Scientist: The target is a DUF985 domain-containing protein from Rubrivivax: MPERAQALIDRLKLKPHPEGGHYAELYRSQQTVATARGERRGLTTIDFLLVRGERSAWHRVRSCEVWHLLEGGPLALWQLSPDLQTIEQVVLDADCRRHVVPADWWQTAEPMGEFAYCGATVGPGFEFEDFGFGRDDAALRSAIGRLAPDLHRLL

The starting design is a 90-residue minibinder: SSKYRGYYAAVQVRDKDDPEDIEGAARRAARALREGADVRVFGKPEDSYLRAFDLVRRRAEELLGEELDLLELVKDGQFLVAIYRIRNRR

Backbone model:
């Protein structure tokens, strides 16, 4: 564990995330909005930390998610379209610190350096029901094998 | 000994009251544990999921023939998460 990453975990009270790494929820709005899936909070945001050897496993959120690289990096991020035809890589670094993963796109990430400390903001806000792992989705697993087989390691 | 391995298996309990969902989660958990991974079982951030997690643990123990240790149990606005490891018989 890099010394700076451990300091961030301690100061920010970060805890293990199901998809990988460590996180803490900073805000869950009281404001709500209506969606096709029911009522949701207007916005949620977390601190999210990945250290070398960790990854944000392939997953999908039914809302948009903004990644902000706050410290460390670079961060390799991939997103795969809901129609399972297109995969794109985005590298977050000092020159490009933000990326929006659109709702329903599959996504995965890993640090390219010792650690990546990020913000992750979801709008409409994150609810458990909106989240799903790629490893549990046969069509996604097949699409990764077709489009980018080396990325199966991130499932 | 490391608390976490680089890749770990996360196993979702999507419906705490569906026996098929619990059985599927237990089989995925047992497979990952057999392959040497720690398992993060997660669900809705409600205490009502604790019973489902225990059912997953018990069924995984039956499938493995091994006891599991609970390493952590955490809850916030997004998830309830339990982390399990095979007890000292790796």
């Amino acid at each position: 564990m890099p010394e700076r990453a451990q300091a961030l975990i301690d100061r920010l009270k970060l805890k293990p995330h199901p998809e990988g790494g460590h996180y803490a929820e900073l805000y869950r709005s009281q404001q709500t909005v209506a969606t096709a899936r029911g009522e949701r909070r207007g916005l949620t945001t977390i601190d999210f930390l990945l250290v070398r050897g960790e990854r944000s496993a392939w997953h999908r959120v039914r809302s948009c998610e903004v990644w902000h690289l706050l410290e460390g990096g670079p961060l390799a991020l991939w997103q795969l379209s809901p129609d399972l035809q297109t995969i794109e890589q985005v590298v977050l670094d000092a020159d490009c610190r933000r990326h929006v993963v659109p709702a329903d796109w599959w996504q995965t990430a890993e640090p390219m350096g010792e650690f990546a400390y990020c913000g992750a903001t979801v709008g409409p806000g994150f609810e458990f029901e909106d989240f799903g792992f790629g490893r549990d989705d046969a069509a996604l697993r097949s699409a990764i094998g077709r489009l980018a087989p080396d990325l199966h390691r991130l499932l | 000994s490391s608390k976490y391995r680089g890749y770990y298996a996360a196993v979702q309990v999507r419906d705490k009251d569906d026996p098929e969902d619990i059985e599927g989660a237990a089989r995925r958990a047992a497979r990952a544990l057999r392959e040497g991974a720690d398992v993060r079982v997660f669900g809705k951030p409600e205490d009502s999921y604790l019973r489902a997690f225990d059912l997953v643990r018990r069924r995984a123990e039956e499938l493995l023939g091994e006891e599991l240790d609970l390493l952590e149990l955490v809850k916030d606005g997004q998830f309830l998460v339990a982390i399990y490891r095979i007890r000292n018989r790796r």

What is the site like?

Colleague: The target presents Pro16, His17 and Pro18 beside an aromatic group, Phe126, Phe128, Phe131 and Phe133, with charged residues such as Lys15, Glu25, Glu129 and Arg135 nearby. All the structures and binding effects we discuss are computed, not measured.

Scientist: What does Gln78Val do in the binder?

Colleague: Gln78, in a loop, hydrogen-bonds to target Glu25 and rests against Phe126. The variant ranks lower than the start, which remains the running best. No reliable bound structure emerges, but valine probably lacks the necessary reach and polarity.

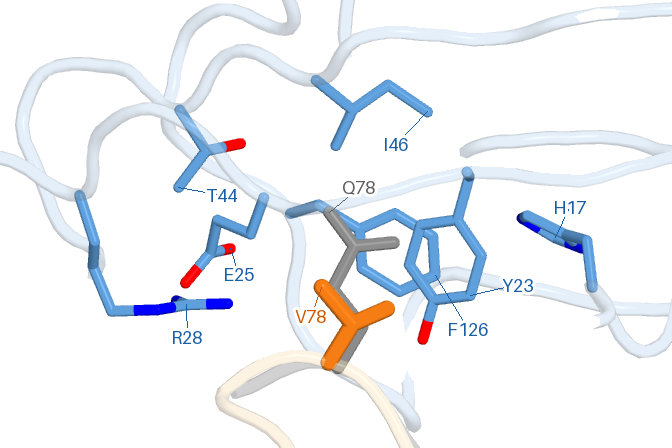
Gln78Val near target Glu25 and Phe126, with the old side chain gray, the new one orange and target residues blue. Here and below, any dashes link polar atoms that lie close in one sampled model; the text follows the consensus of the predictions, so the two can differ.

Scientist: And Tyr8Arg?

Colleague: Tyr8, on the first strand, hydrogen-bonds to the target backbone at His17 and Gly20. The change is predicted to be strongly deleterious and is dropped. Arginine's placement is uncertain; a rigid ring may position a hydrogen-bonding group better than a flexible chain does.

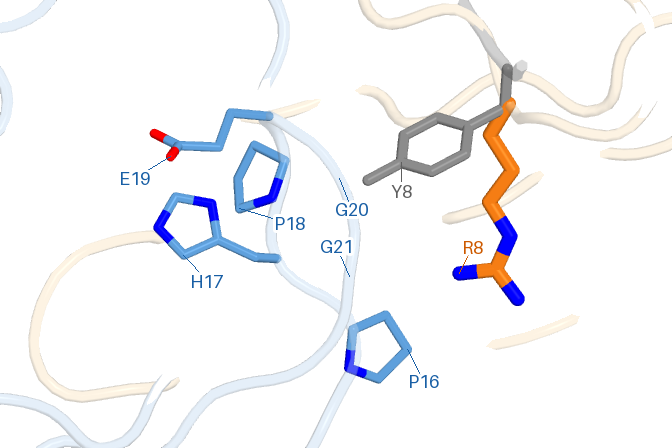
Tyr8Arg laid onto the earlier pose, near target His17 and Gly20.

Scientist: What about Phe79Leu with Val81Ala?

Colleague: The binder's loop residue Phe79 nestles among target His17, Pro18, Phe126 and Phe128, while Val81, on the fourth strand, grazes target Pro18. This variant ranks far lower and is set aside. Its contacts are unresolved. Both changes remove nonpolar surface, a plausible cause, but their effects cannot be separated.

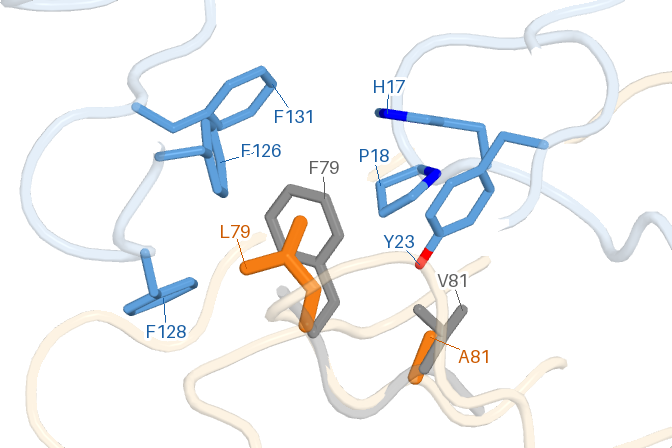
Phe79Leu and Val81Ala laid onto the earlier pose, near target Pro18, Phe126 and Phe128.

Scientist: Suppose Phe79Tyr comes with Glu72Arg?

Colleague: Phe79 has those same partners, and Glu72, on the binder's third strand, has no lasting target contact. The pair is computed to be unfavorable, so the start stands. The model cannot place this variant with confidence. A hydroxyl may be costly in such nonpolar surroundings, though the charge reversal could also matter.

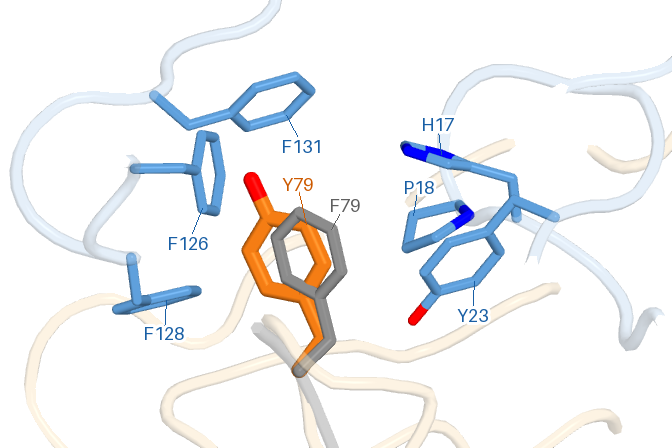
Phe79Tyr laid onto the earlier pose, among target His17, Pro18, Phe126 and Phe128.

Scientist: How does Ala10Gln fare?

Colleague: Ala10, on the first strand, sits against target Pro18 and Phe133, and its backbone hydrogen-bonds to Arg135. Glutamine is inferior by the score and is not kept. With no dependable structure, I can only infer that it crowds a space suited to a methyl group.

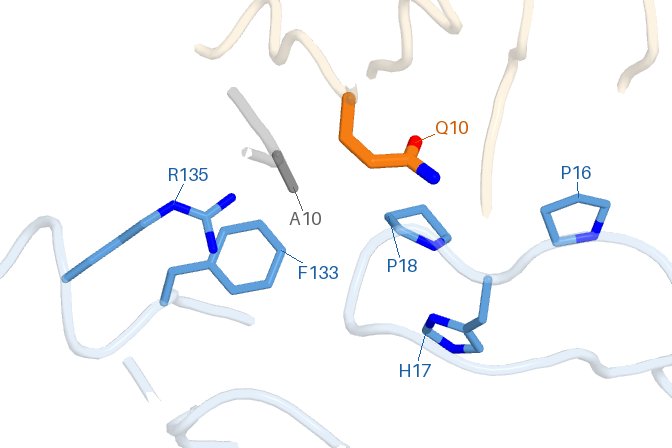
Ala10Gln beside target Pro18, Phe133 and Arg135.

Scientist: And Arg40Ser plus Gly77Ser?

Colleague: Arg40, on the second strand, leans on target Pro16, and the loop backbone at Gly77 hydrogen-bonds to target Arg28. Together they are predicted to be neutral, and neither is carried forward. Ser77 keeps that bond and adds others to target Glu25 and Arg28, while Ser40 only brushes target Pro18. Binder Tyr8 gains contact with target Pro16, but binder Asp76 loses its packing against target Lys15. Gains and losses may cancel.

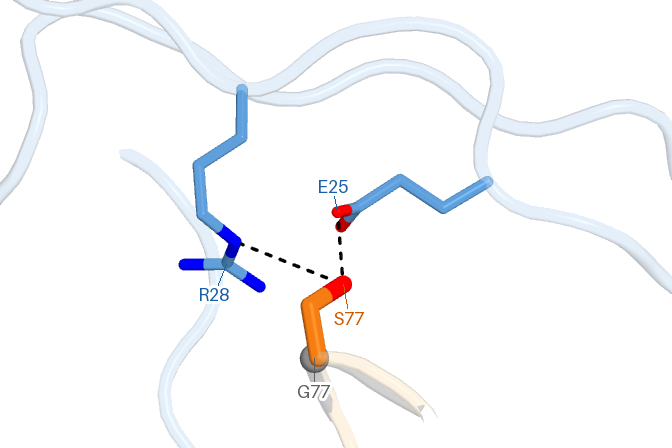
Gly77Ser with target Glu25 and Arg28.

Scientist: What happens with Gln12Met?

Colleague: Gln12, on the first strand, touches target Phe128 and hydrogen-bonds to the backbone of Phe131. The variant ranks higher and becomes the running best. Met12 gives up the hydrogen bond but lies against both rings, suggesting that a flexible nonpolar chain suits this aromatic patch better than an amide.

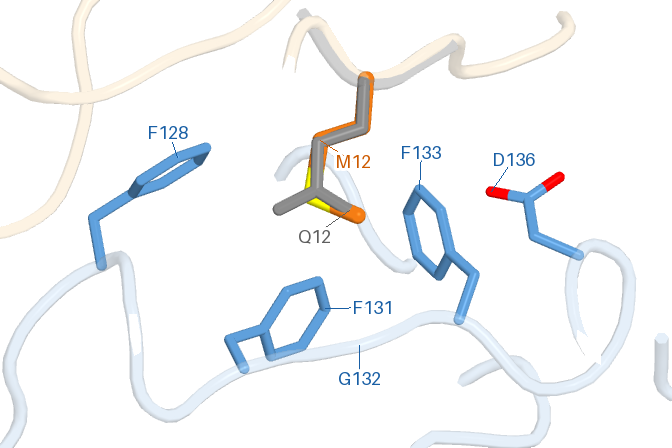
Gln12Met beside target Phe128, Phe131 and Phe133.

Scientist: And Val81Met on that background?

Colleague: Val81 makes only glancing contact with target Pro18. Methionine is predicted to boost binding and joins the running best. It meets both Pro16 and Pro18 of the target, probably because its length spans a gap that valine cannot.

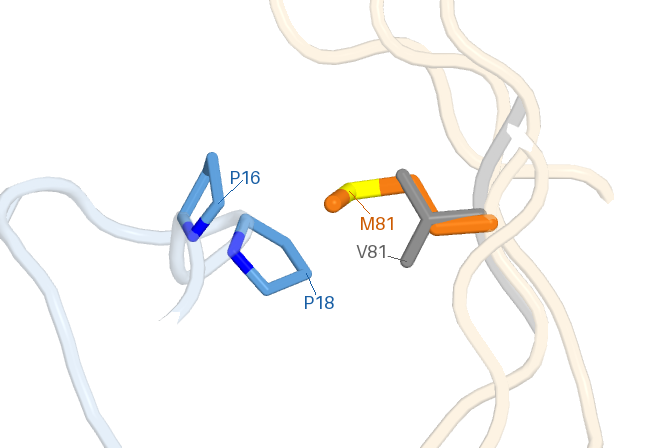
Val81Met with target Pro16 and Pro18.

Scientist: What does Phe79Asp do?

Colleague: In the running best, Phe79 contacts target His17, Pro18, Phe126, Phe128 and also Phe131. Aspartate is computed to be highly unfavorable and is discarded. No trustworthy pose results. Replacing a large ring with a small charged group likely sacrifices packing and carries a cost for stripping water from the charge.

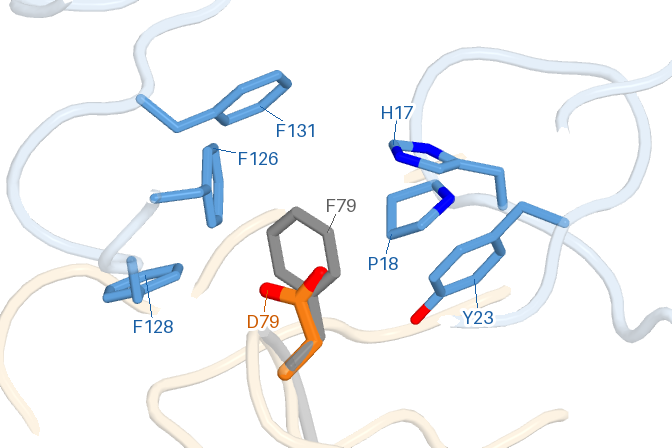
Phe79Asp laid onto the earlier pose, near target Pro18, Phe126, Phe128 and Phe131.

Scientist: How about Tyr4Arg?

Colleague: Tyr4, in a loop, lies against target Pro16. The variant ranks about level with the running best, so tyrosine stays. Arg4 finds no steady partner, which suggests that the original contact contributes little.

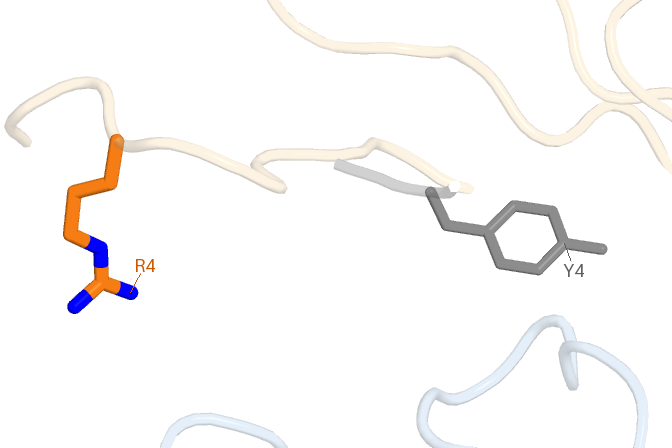
Tyr4Arg with the old binder laid onto the new pose and no target residue close enough to draw.

Scientist: And Arg40His with Gly43Leu?

Colleague: Both sit on the second strand, Arg40 against target Pro16 and Gly43 just reaching target Phe128. By the score the pair makes no real difference, and it is left out. His40 and Leu43 keep much the same contacts. Binder Tyr4 and Tyr8 gain interactions along target Lys15 to His17, while binder Ala10 loses target Phe133 and Arg135, and binder Phe42 loses target Phe128. Contact seems merely to be redistributed.

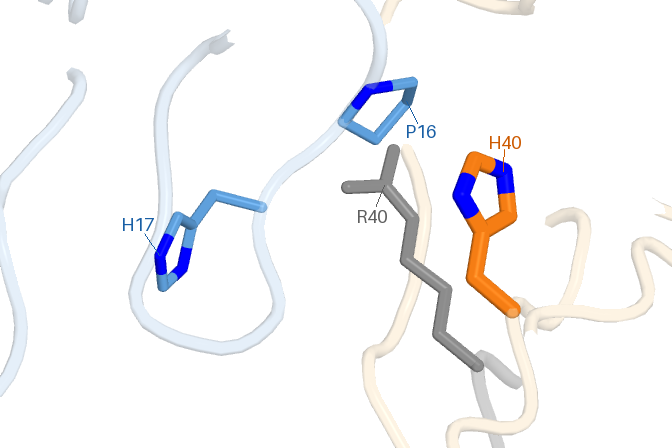
Arg40His near target Pro16 and His17.

Scientist: What about Lys44Trp?

Colleague: This loop lysine rests on target Phe128 and forms a salt bridge with Glu129. Tryptophan is predicted to diminish binding sharply, so lysine stays. The new arrangement is uncertain, but tryptophan cannot supply the charge pair and may be too bulky.

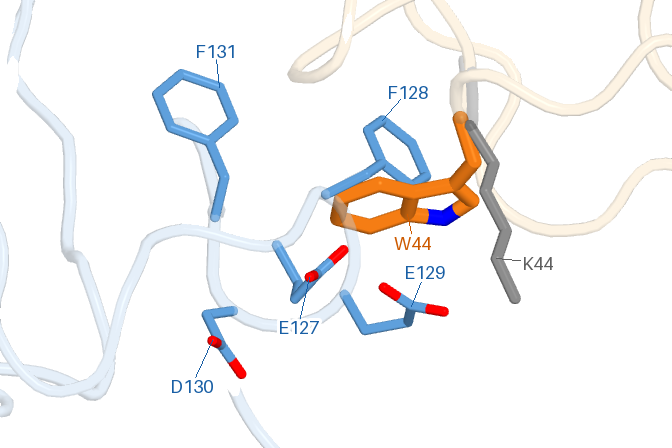
Lys44Trp laid onto the earlier pose, near target Phe128 and Glu129.

Scientist: And Arg40Ser paired with Asp76Val?

Colleague: Arg40 touches target Pro16, while the loop residue Asp76 contacts and hydrogen-bonds to target Tyr23. This variant is inferior by the score and is not retained. Ser40 has no stable contact. Val76 lies against target Lys15 and Tyr23, with a backbone hydrogen bond to the latter. Since Arg40Ser also appears in a neutral pair, losing the carboxylate near target Lys15 is a reasonable suspect, though no variant isolates it.

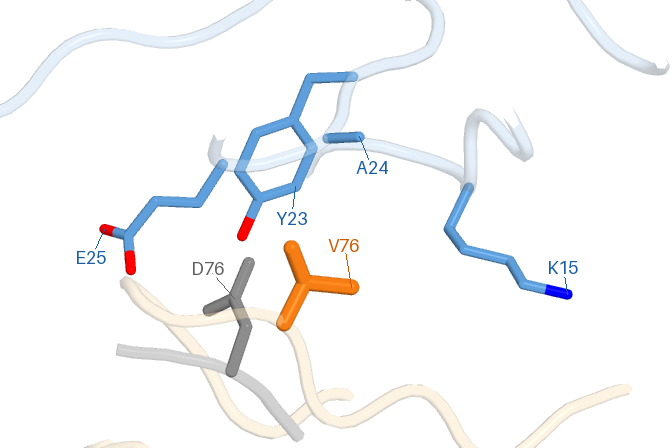
Asp76Val beside target Lys15 and Tyr23.

Scientist: How do Val74Leu and Gly77Gln fare?

Colleague: Val74, on the third strand, touches target Lys15, and Gly77 has its backbone bond to target Arg28. The pair is computed to be favorable, and both enter the running best. Leu74 contacts target Pro16 instead, while Gln77 keeps the bond and lies along target Arg28. Salt bridges also form between binder Asp76 and target Lys15, and between the binder's own Arg28 and target Asp136. Added packing and charge pairing may both help, but neither change can take sole credit.

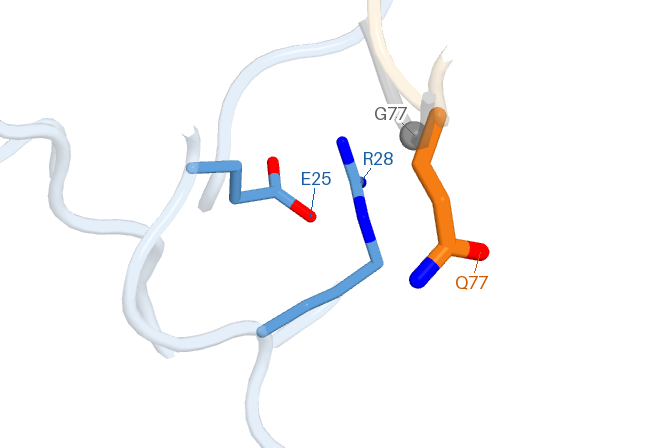
Gly77Gln with target Glu25 and Arg28.

Scientist: What about Ala9Trp with Arg40Leu?

Colleague: Ala9, on the first strand, skims target Arg135. Arg40 touches target Pro16 and here hydrogen-bonds to the His17 backbone. The variant ranks far higher and becomes the running best. Trp9 lies against target Arg135, and Leu40 against target Pro18. Binder Ser2, Arg5 and Tyr8 pick up target Lys15, Asp10 and Pro16 respectively, Arg5 through a salt bridge, while binder Phe79 loses target Phe131 and binder Met81 loses target Pro16. A broad ring plausibly suits arginine's flat surface, and leucine suits proline, but their separate shares are unknown.

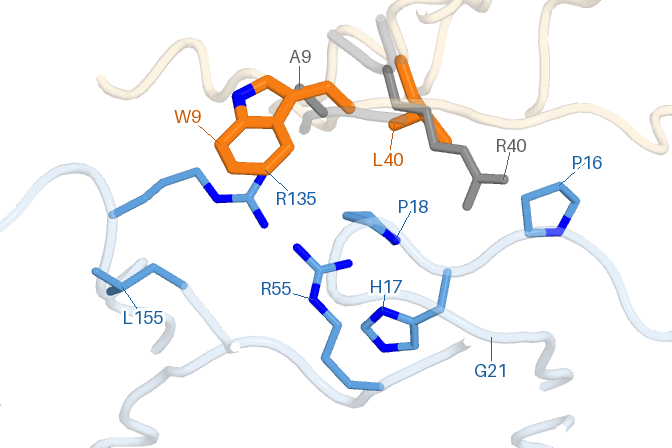
Arg40Leu and Ala9Trp near target Pro16, Pro18 and Arg135.

Scientist: Which design is best overall?

Colleague: The one carrying Ala9Trp, Gln12Met, Arg40Leu, Val74Leu, Gly77Gln and Val81Met. It ranks far higher than the start, with a confidently predicted interface: SSKYRGYYWAVMVRDKDDPEDIEGAARRAARALREGADVLVFGKPEDSYLRAFDLVRRRAEELLGEELDLLELLKDQQFLMAIYRIRNRR

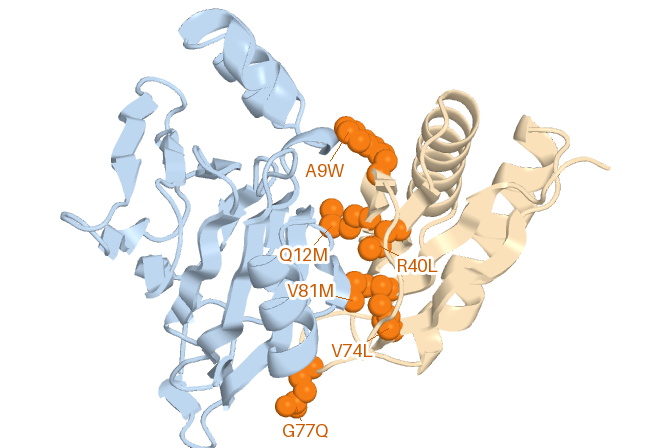
The final complex, with the target pale blue, the binder pale orange and side chains that differ from the start as orange spheres.

Scientist: So what does this target want from a binder?

Colleague: The predictions favor nonpolar cover for its prolines and phenylalanines: aromatic Phe42 and Phe79, small Ala10, and methionines at binder positions 12 and 81. Trp9 with Leu40, and Leu74 with Gln77, are favored as pairs. Around that core, they favor binder Tyr8 and Gln78 for hydrogen bonds, positive Lys44 facing target Glu129, and probably negative Asp76 facing target Lys15. Binder position 4 appears more tolerant. They argue against a small charged residue at 79, a longer polar one at 10, and trading away the polar contacts at 8, 44 or 78.